Side-chain replacements in a nanobody against a GNAT family acetyltransferase

The target is a GNAT family acetyltransferase from Lachnospiraceae.

Target sequence: MVLEKKPMLLKNLAVYGTNGSKSGMQYTLKKEGDMLAAYTFPAPFSFAYTDDRYKTREEFPWTEDGYDAAIAWINDQYENRKEEWLKAEKAGILKAKTHI

Starting nanobody sequence: QVQLQESGGGLVQAGGSLRLSCAASGRTSSSYVMGWFRQAPGKEREFVAAITGYSGRTKYVDSVKGRFTISRDNSKNTVYLEMNSLKPEDTAVYYCGATGRGITYADEEEFYKYWGQGTQVTVSS

Predicted complex (target, then binder):
Amino acid sequence: MVLEKKPMLLKNLAVYGTNGSKSGMQYTLKKEGDMLAAYTFPAPFSFAYTDDRYKTREEFPWTEDGYDAAIAWINDQYENRKEEWLKAEKAGILKAKTHI
Amino acid sequence: QVQLQESGGGLVQAGGSLRLSCAASGRTSSSYVMGWFRQAPGKEREFVAAITGYSGRTKYVDSVKGRFTISRDNSKNTVYLEMNSLKPEDTAVYYCGATGRGITYADEEEFYKYWGQGTQVTVSS
């Protein structure tokens, strides 16, 4: 499980967003318009430096129930695509070992 | 670990209607985008429609827009394809699929991890 509970209050999510990672998967939760947007994308680059074609997006109502659904979605993304995330982790390790 | 079963295919006259169902069982989740593809004899399998697991956003191939409607029943893990104004060109085996990718690339069959066995739709003139 990537997220066991809400990392911050919903009102604070509107101001800050939140990010995290596990085993080659990264995620971003943030407000986009009136919706809660959830993204998953592979390691190792940040959200801003990851090409959009590698990002998977879903949207949820801006409510506590929508927040719960977004967290469940992130956890399912981890489990359903585990081989992709492990592959990304291994590729990131190889790049870190290669100095120039 | 997800099983998909299509039903509702059959023989129908041109201009008629048919509703396909895709029942999902096993480890289902709202993370899957559910899609319909079809394959006519001698042709490549082509994308028809897809729907997101939570938000209900949809995508259609242009040739079916206005005639086909994809929907889902939240309580039954079932996706439907309502096909109206059917044409002989719609004759194909229809396949239901599930992908962990988002709706943007739901028309790319290589991203679908699970597939049903297909249901035949035959539209006679």

All structures and binding outcomes described here are computed predictions, not measurements.

The first design makes two replacements in the binder's loops, S31I in CDR1 and Y54F in CDR2. S31 rests against target D76, and Y54 against target F60, P61 and A69. Predicted affinity falls far below that of the starting nanobody, which remains the current lead. No reliable binding pose emerges, and neither replacement can be blamed alone.

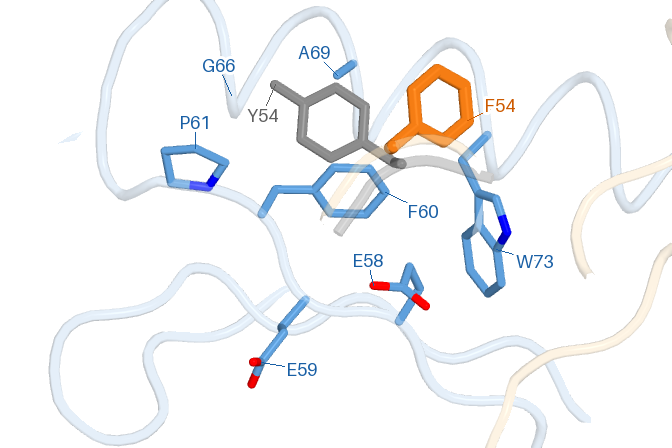
Y54F near target F60, P61 and A69, with the old side chain gray, the new one orange and target residues blue. Each close-up shows one of several predicted models, with close polar atoms joined by dashes; a bond that most other predictions lack is treated as absent in the text.

Next, Y54R alone replaces the ring lying against target F60, P61 and A69. Its probable effect on binding is a large impairment. The binder cannot be placed with confidence, perhaps because a flexible, charged arginine suits this nonpolar patch poorly.

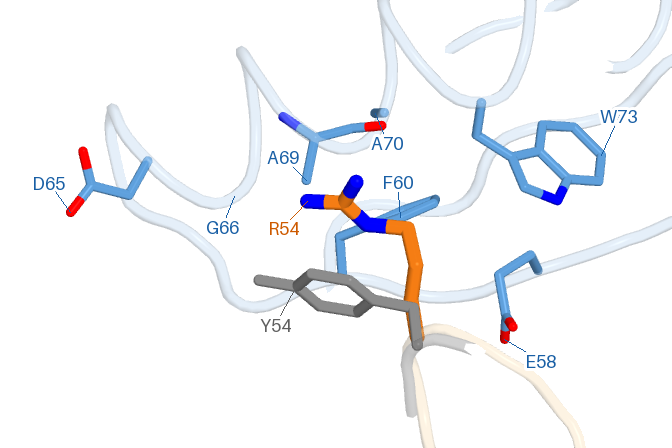
Y54R overlaid on the earlier pose, near target E58, F60 and A69.

F111R changes a CDR3 residue with no stable target contact. One would expect this variant to bind more tightly than the current lead, and it is carried forward. R111 hydrogen-bonds to the backbone of target R53, which plausibly outweighs the closeness of their positive charges. Binder S55 gains a backbone hydrogen bond to target E58, and binder R57 meets target E59. However, binder Y32 loses its hydrogen bond to target N80, and binder R101 its salt bridge with target E84.

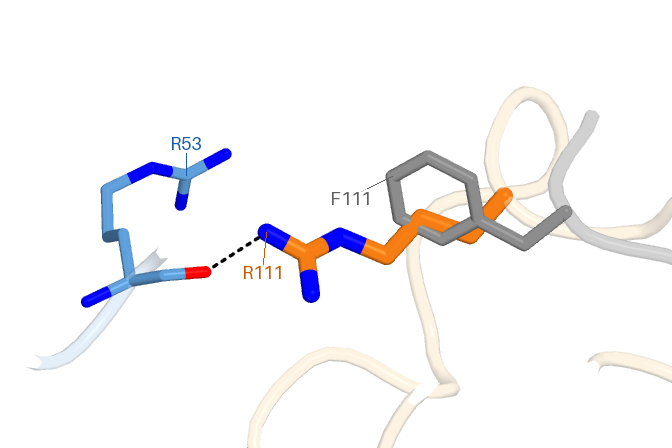
F111R beside target R53.

S31Y enlarges a serine that, in the new lead, touches target W73 and hydrogen-bonds to target N80. Computationally, this binder compares very unfavorably with the current lead. It has no dependable pose, suggesting that tyrosine is too bulky so close to the target helix.

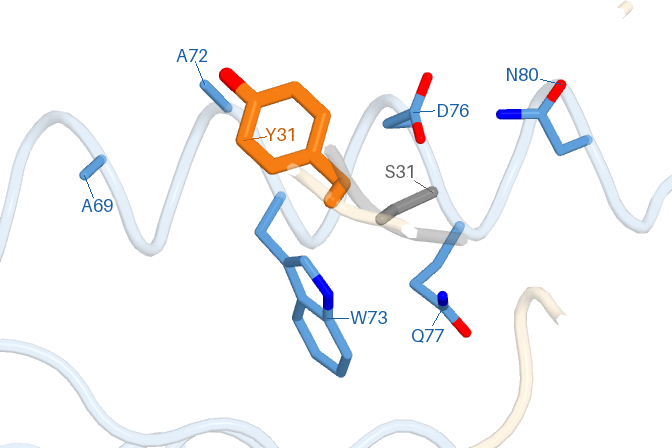
S31Y near target W73, D76, Q77 and N80.

S30R and Y32R put two arginines into CDR1, where S30 has no lasting contact and Y32 leans on target N80. Predicted affinity is greatly diminished versus the current lead. The pose is uncertain, and either the lost ring or the added charge could be responsible.

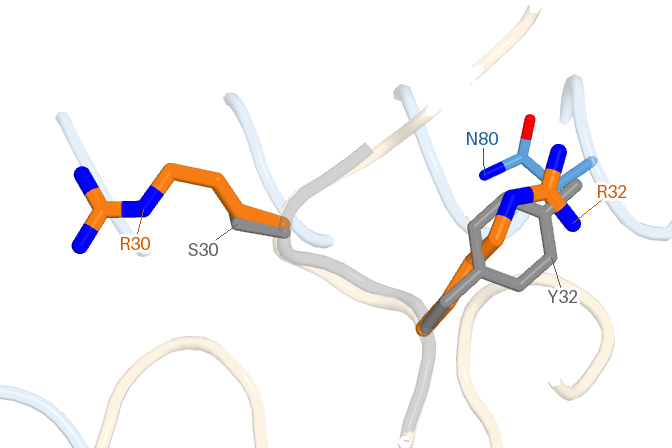
Y32R and S30R overlaid on the earlier pose, with target N80.

S31F revisits the serine that contacts target W73 and N80. The probable result is impaired binding relative to the current lead. F31 lies against target D76, Q77 and N80, but its ring cannot supply serine's hydrogen bond, and binder Y32 loses contact with target N80. A large residue here seems to fit only at its neighbor's expense.

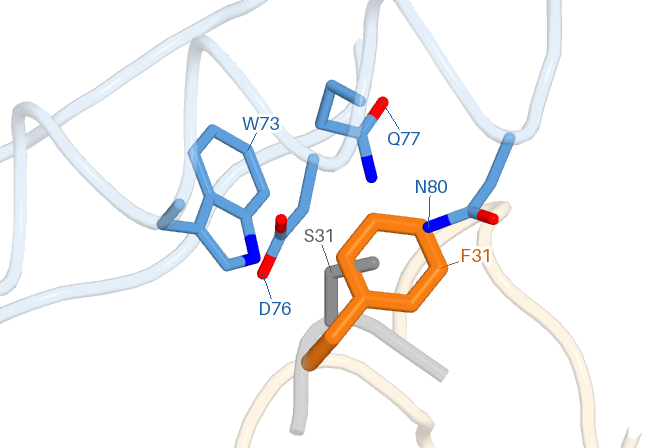
S31F among target W73, D76, Q77 and N80.

Y32L and Y105F alter two tyrosines, the first touching target N80 and the second, in CDR3, target R53. One would expect far weaker binding than with the current lead. No convincing pose is found, so the loss of the ring at 32 cannot be weighed against that of the hydroxyl at 105.

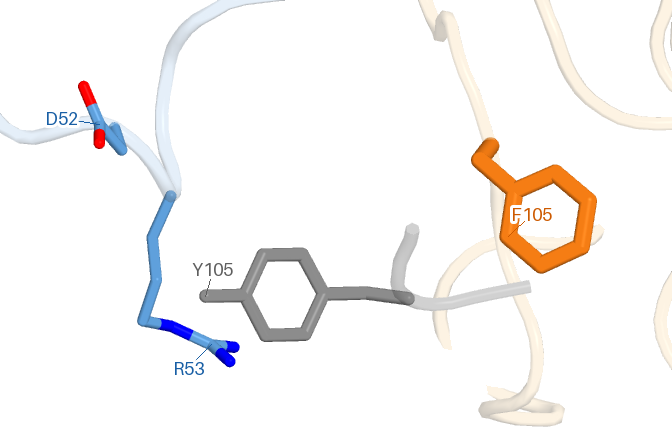
Y105F overlaid on the earlier pose, near target D52 and R53.

Y54R is now made in the binder carrying R111, where Y54 touches target E58, F60 and A69 and forms a backbone hydrogen bond to that E58. Computed binding is much poorer than the current lead's. Again no clear pose results, which supports the idea that arginine substitutes poorly for the ring.

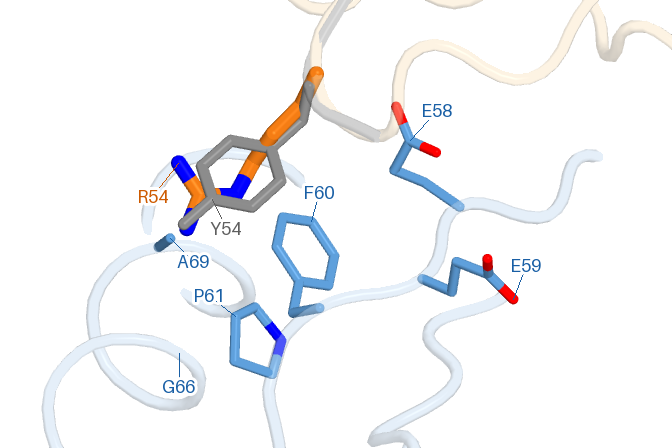
Y54R near target E58, F60, P61 and A69.

G102N and Y105I both fall in CDR3, where G102 grazes target T56 and Y105 lies against target R53. Predicted affinity drops far below the current lead's, and the binder has no settled position. Asparagine may restrict the loop, or branched isoleucine may fail to mimic a flat ring.

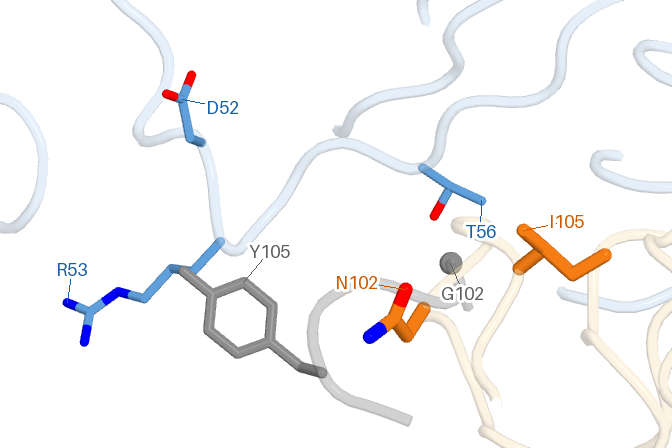
G102N and Y105I with target D52, R53 and T56.

S29R and Y105A replace a CDR1 serine that hydrogen-bonds to target D76 and N80, and the ring beside target R53. A large impairment relative to the current lead is probable. No trustworthy pose remains, possibly because two separate contact sites are disturbed at once.

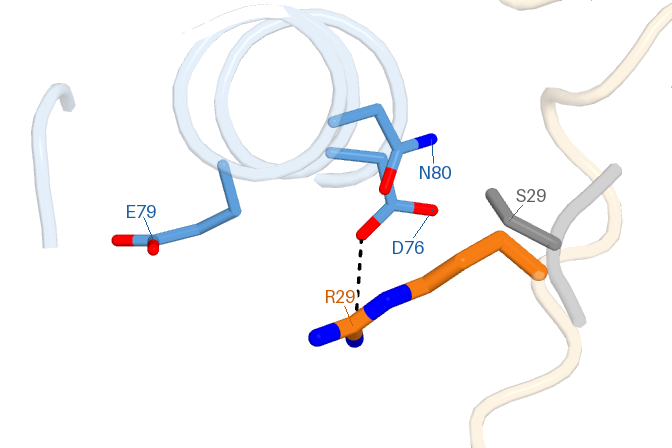
S29R near target D76, E79 and N80.

Y105D alone puts an acid in place of the ring on target R53. One would expect it to bind more weakly than the current lead. Despite their opposite charges, D105 only brushes R53. Binder E108 loses its salt bridge to that arginine, binder R111 its hydrogen bond there, and binder R101 its contact with target R81. Tyrosine's broad face probably helps hold this part of CDR3 in place.

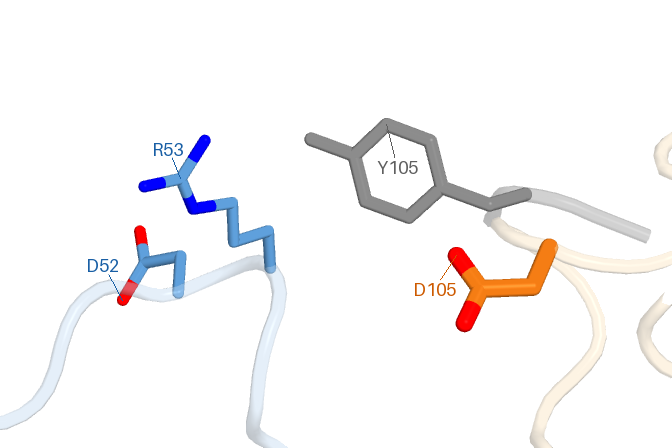
Y105D beside target D52 and R53.

S29N and G100N introduce two asparagines. S29 hydrogen-bonds to target D76 and N80, while G100, in CDR3, makes a backbone hydrogen bond to target Q77. Computationally, this binder compares favorably with the current lead, and both replacements are kept alongside F111R. N29 rests on target D76 and still bonds to N80, while N100 keeps the backbone bond and reaches target R81. Binder S31 trades its contacts with target W73 and N80 for a hydrogen bond to Q77, and binder R101 loses a bond to the backbone of target R53. Modest polar side chains may add contact without crowding, though neither can be credited separately.

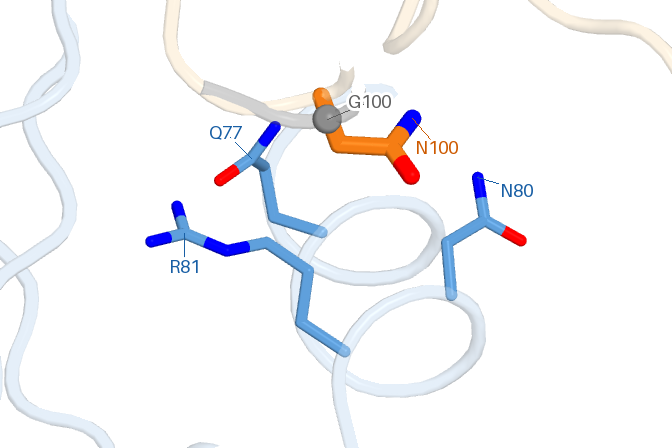
G100N near target Q77, N80 and R81.

Y32S and Y54L remove two rings, one against target N80 and the other against target E58, F60, P61 and A69. Predicted affinity is sharply reduced from the current lead's, with no reliable pose. The smaller side chains presumably cannot cover the same surfaces, although their separate effects are unknown.

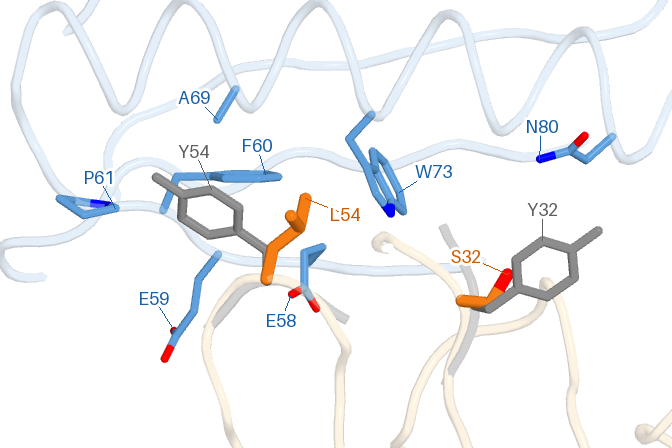
Y54L and Y32S with target E58, F60, P61, A69 and N80.

N100W enlarges the asparagine that touches target R81 and bonds through its backbone to target Q77. The probable outcome is a severe impairment compared with the current lead. W100 keeps both contacts and adds target N80, while binder S31 switches its hydrogen bond from target Q77 to D76 and binder R101 regains its bond to target R53. Yet binder N29 loses both target D76 and N80, suggesting that the large ring displaces part of CDR1.

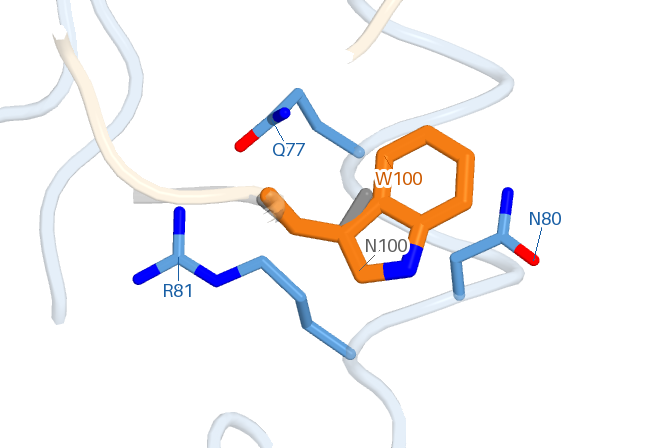
N100W near target Q77, N80 and R81.

N100Y places a different ring at the same site by target Q77 and R81. One would expect weaker binding than with the current lead. Y100 makes the same contacts as tryptophan, with the same shifts at binder S31 and R101, and binder N29 and Y32 both lose their hold on target N80. Both rings appear to compete with CDR1 for that residue.

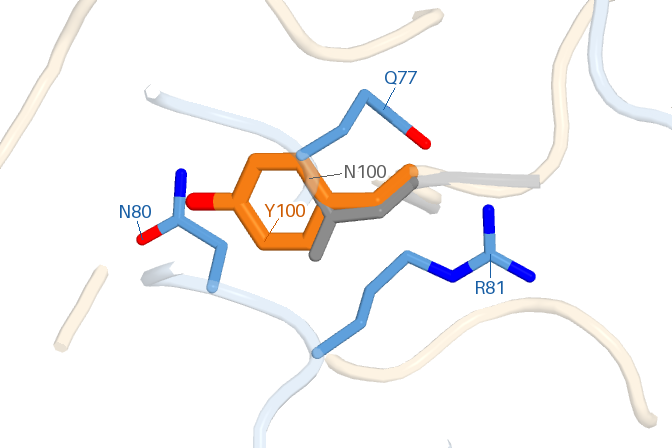
N100Y near target Q77, N80 and R81.

S30Y is paired with Y54R. S30 only skims target W73 and D76, whereas Y54 covers target E58, F60, P61 and A69. Computed binding compares unfavorably with the current lead. Y30 scarcely reaches target D76, and R54 retains only target F60 and A69. Binder R57 gains a salt bridge with target E59, and binder S31 shifts back to target W73 and N80, but binder positions 54 and 55 lose their backbone bonds to target E58. A looser fit along this strand may explain the decline.

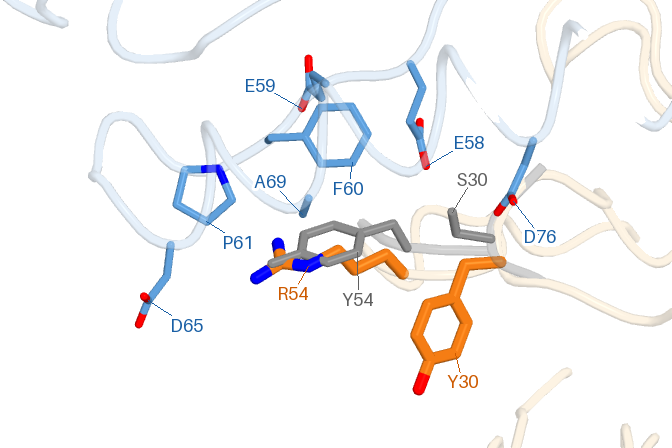
Y54R and S30Y with target E58, E59, F60, A69 and D76.

Y54W and S55D change neighbors in CDR2. Y54 covers the patch around target F60, S55 touches target E59, and both hydrogen-bond to target E58. Predicted affinity is far below the current lead's, and no pose is well supported. Aspartate may be repelled by the two glutamates, or tryptophan may be too large.

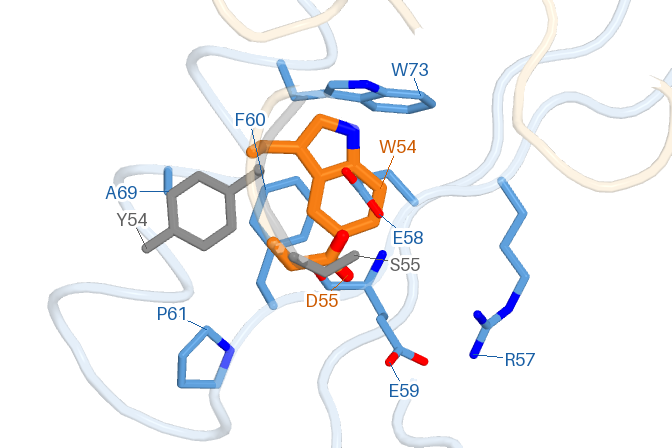
Y54W and S55D overlaid on the earlier pose, near target E58, E59, F60 and P61.

The best design overall carries S29N, G100N and F111R. It is predicted to bind far better than the starting nanobody, with moderate confidence in the modelled interface.

Final sequence: QVQLQESGGGLVQAGGSLRLSCAASGRTNSSYVMGWFRQAPGKEREFVAAITGYSGRTKYVDSVKGRFTISRDNSKNTVYLEMNSLKPEDTAVYYCGATNRGITYADEEERYKYWGQGTQVTVSS

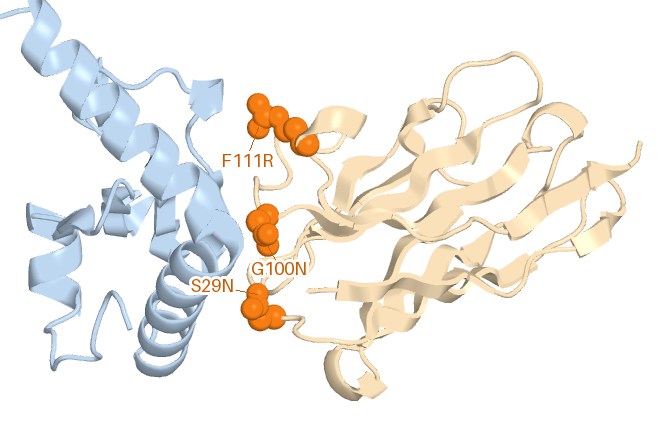
The final complex, with the target pale blue, the binder pale orange and the side chains from S29N, G100N and F111R as orange spheres.

Along the target helix bearing D76, Q77, N80 and R81, the predictions favor compact polar binder residues: asparagines at 29 and 100, tested only together, and serine at 31, with Y32 retained beside them. Aromatic rings at 31 or 100 are disfavored even when they add contacts.

At target E58 to P61 and A69, the predictions favor binder Y54 over the nonpolar patch and the small hydrogen-bonding S55 beside the glutamates. Arginine at 54 is disfavored, while the other replacements at these two positions fare poorly but appear only in pairs.

Around target R53, they favor binder Y105 for its flat ring, E108 for a salt bridge and R111 for a hydrogen bond to the target backbone. Trading the ring at 105 for an acid is disfavored, so a complementary charge alone is a poor guide at this site.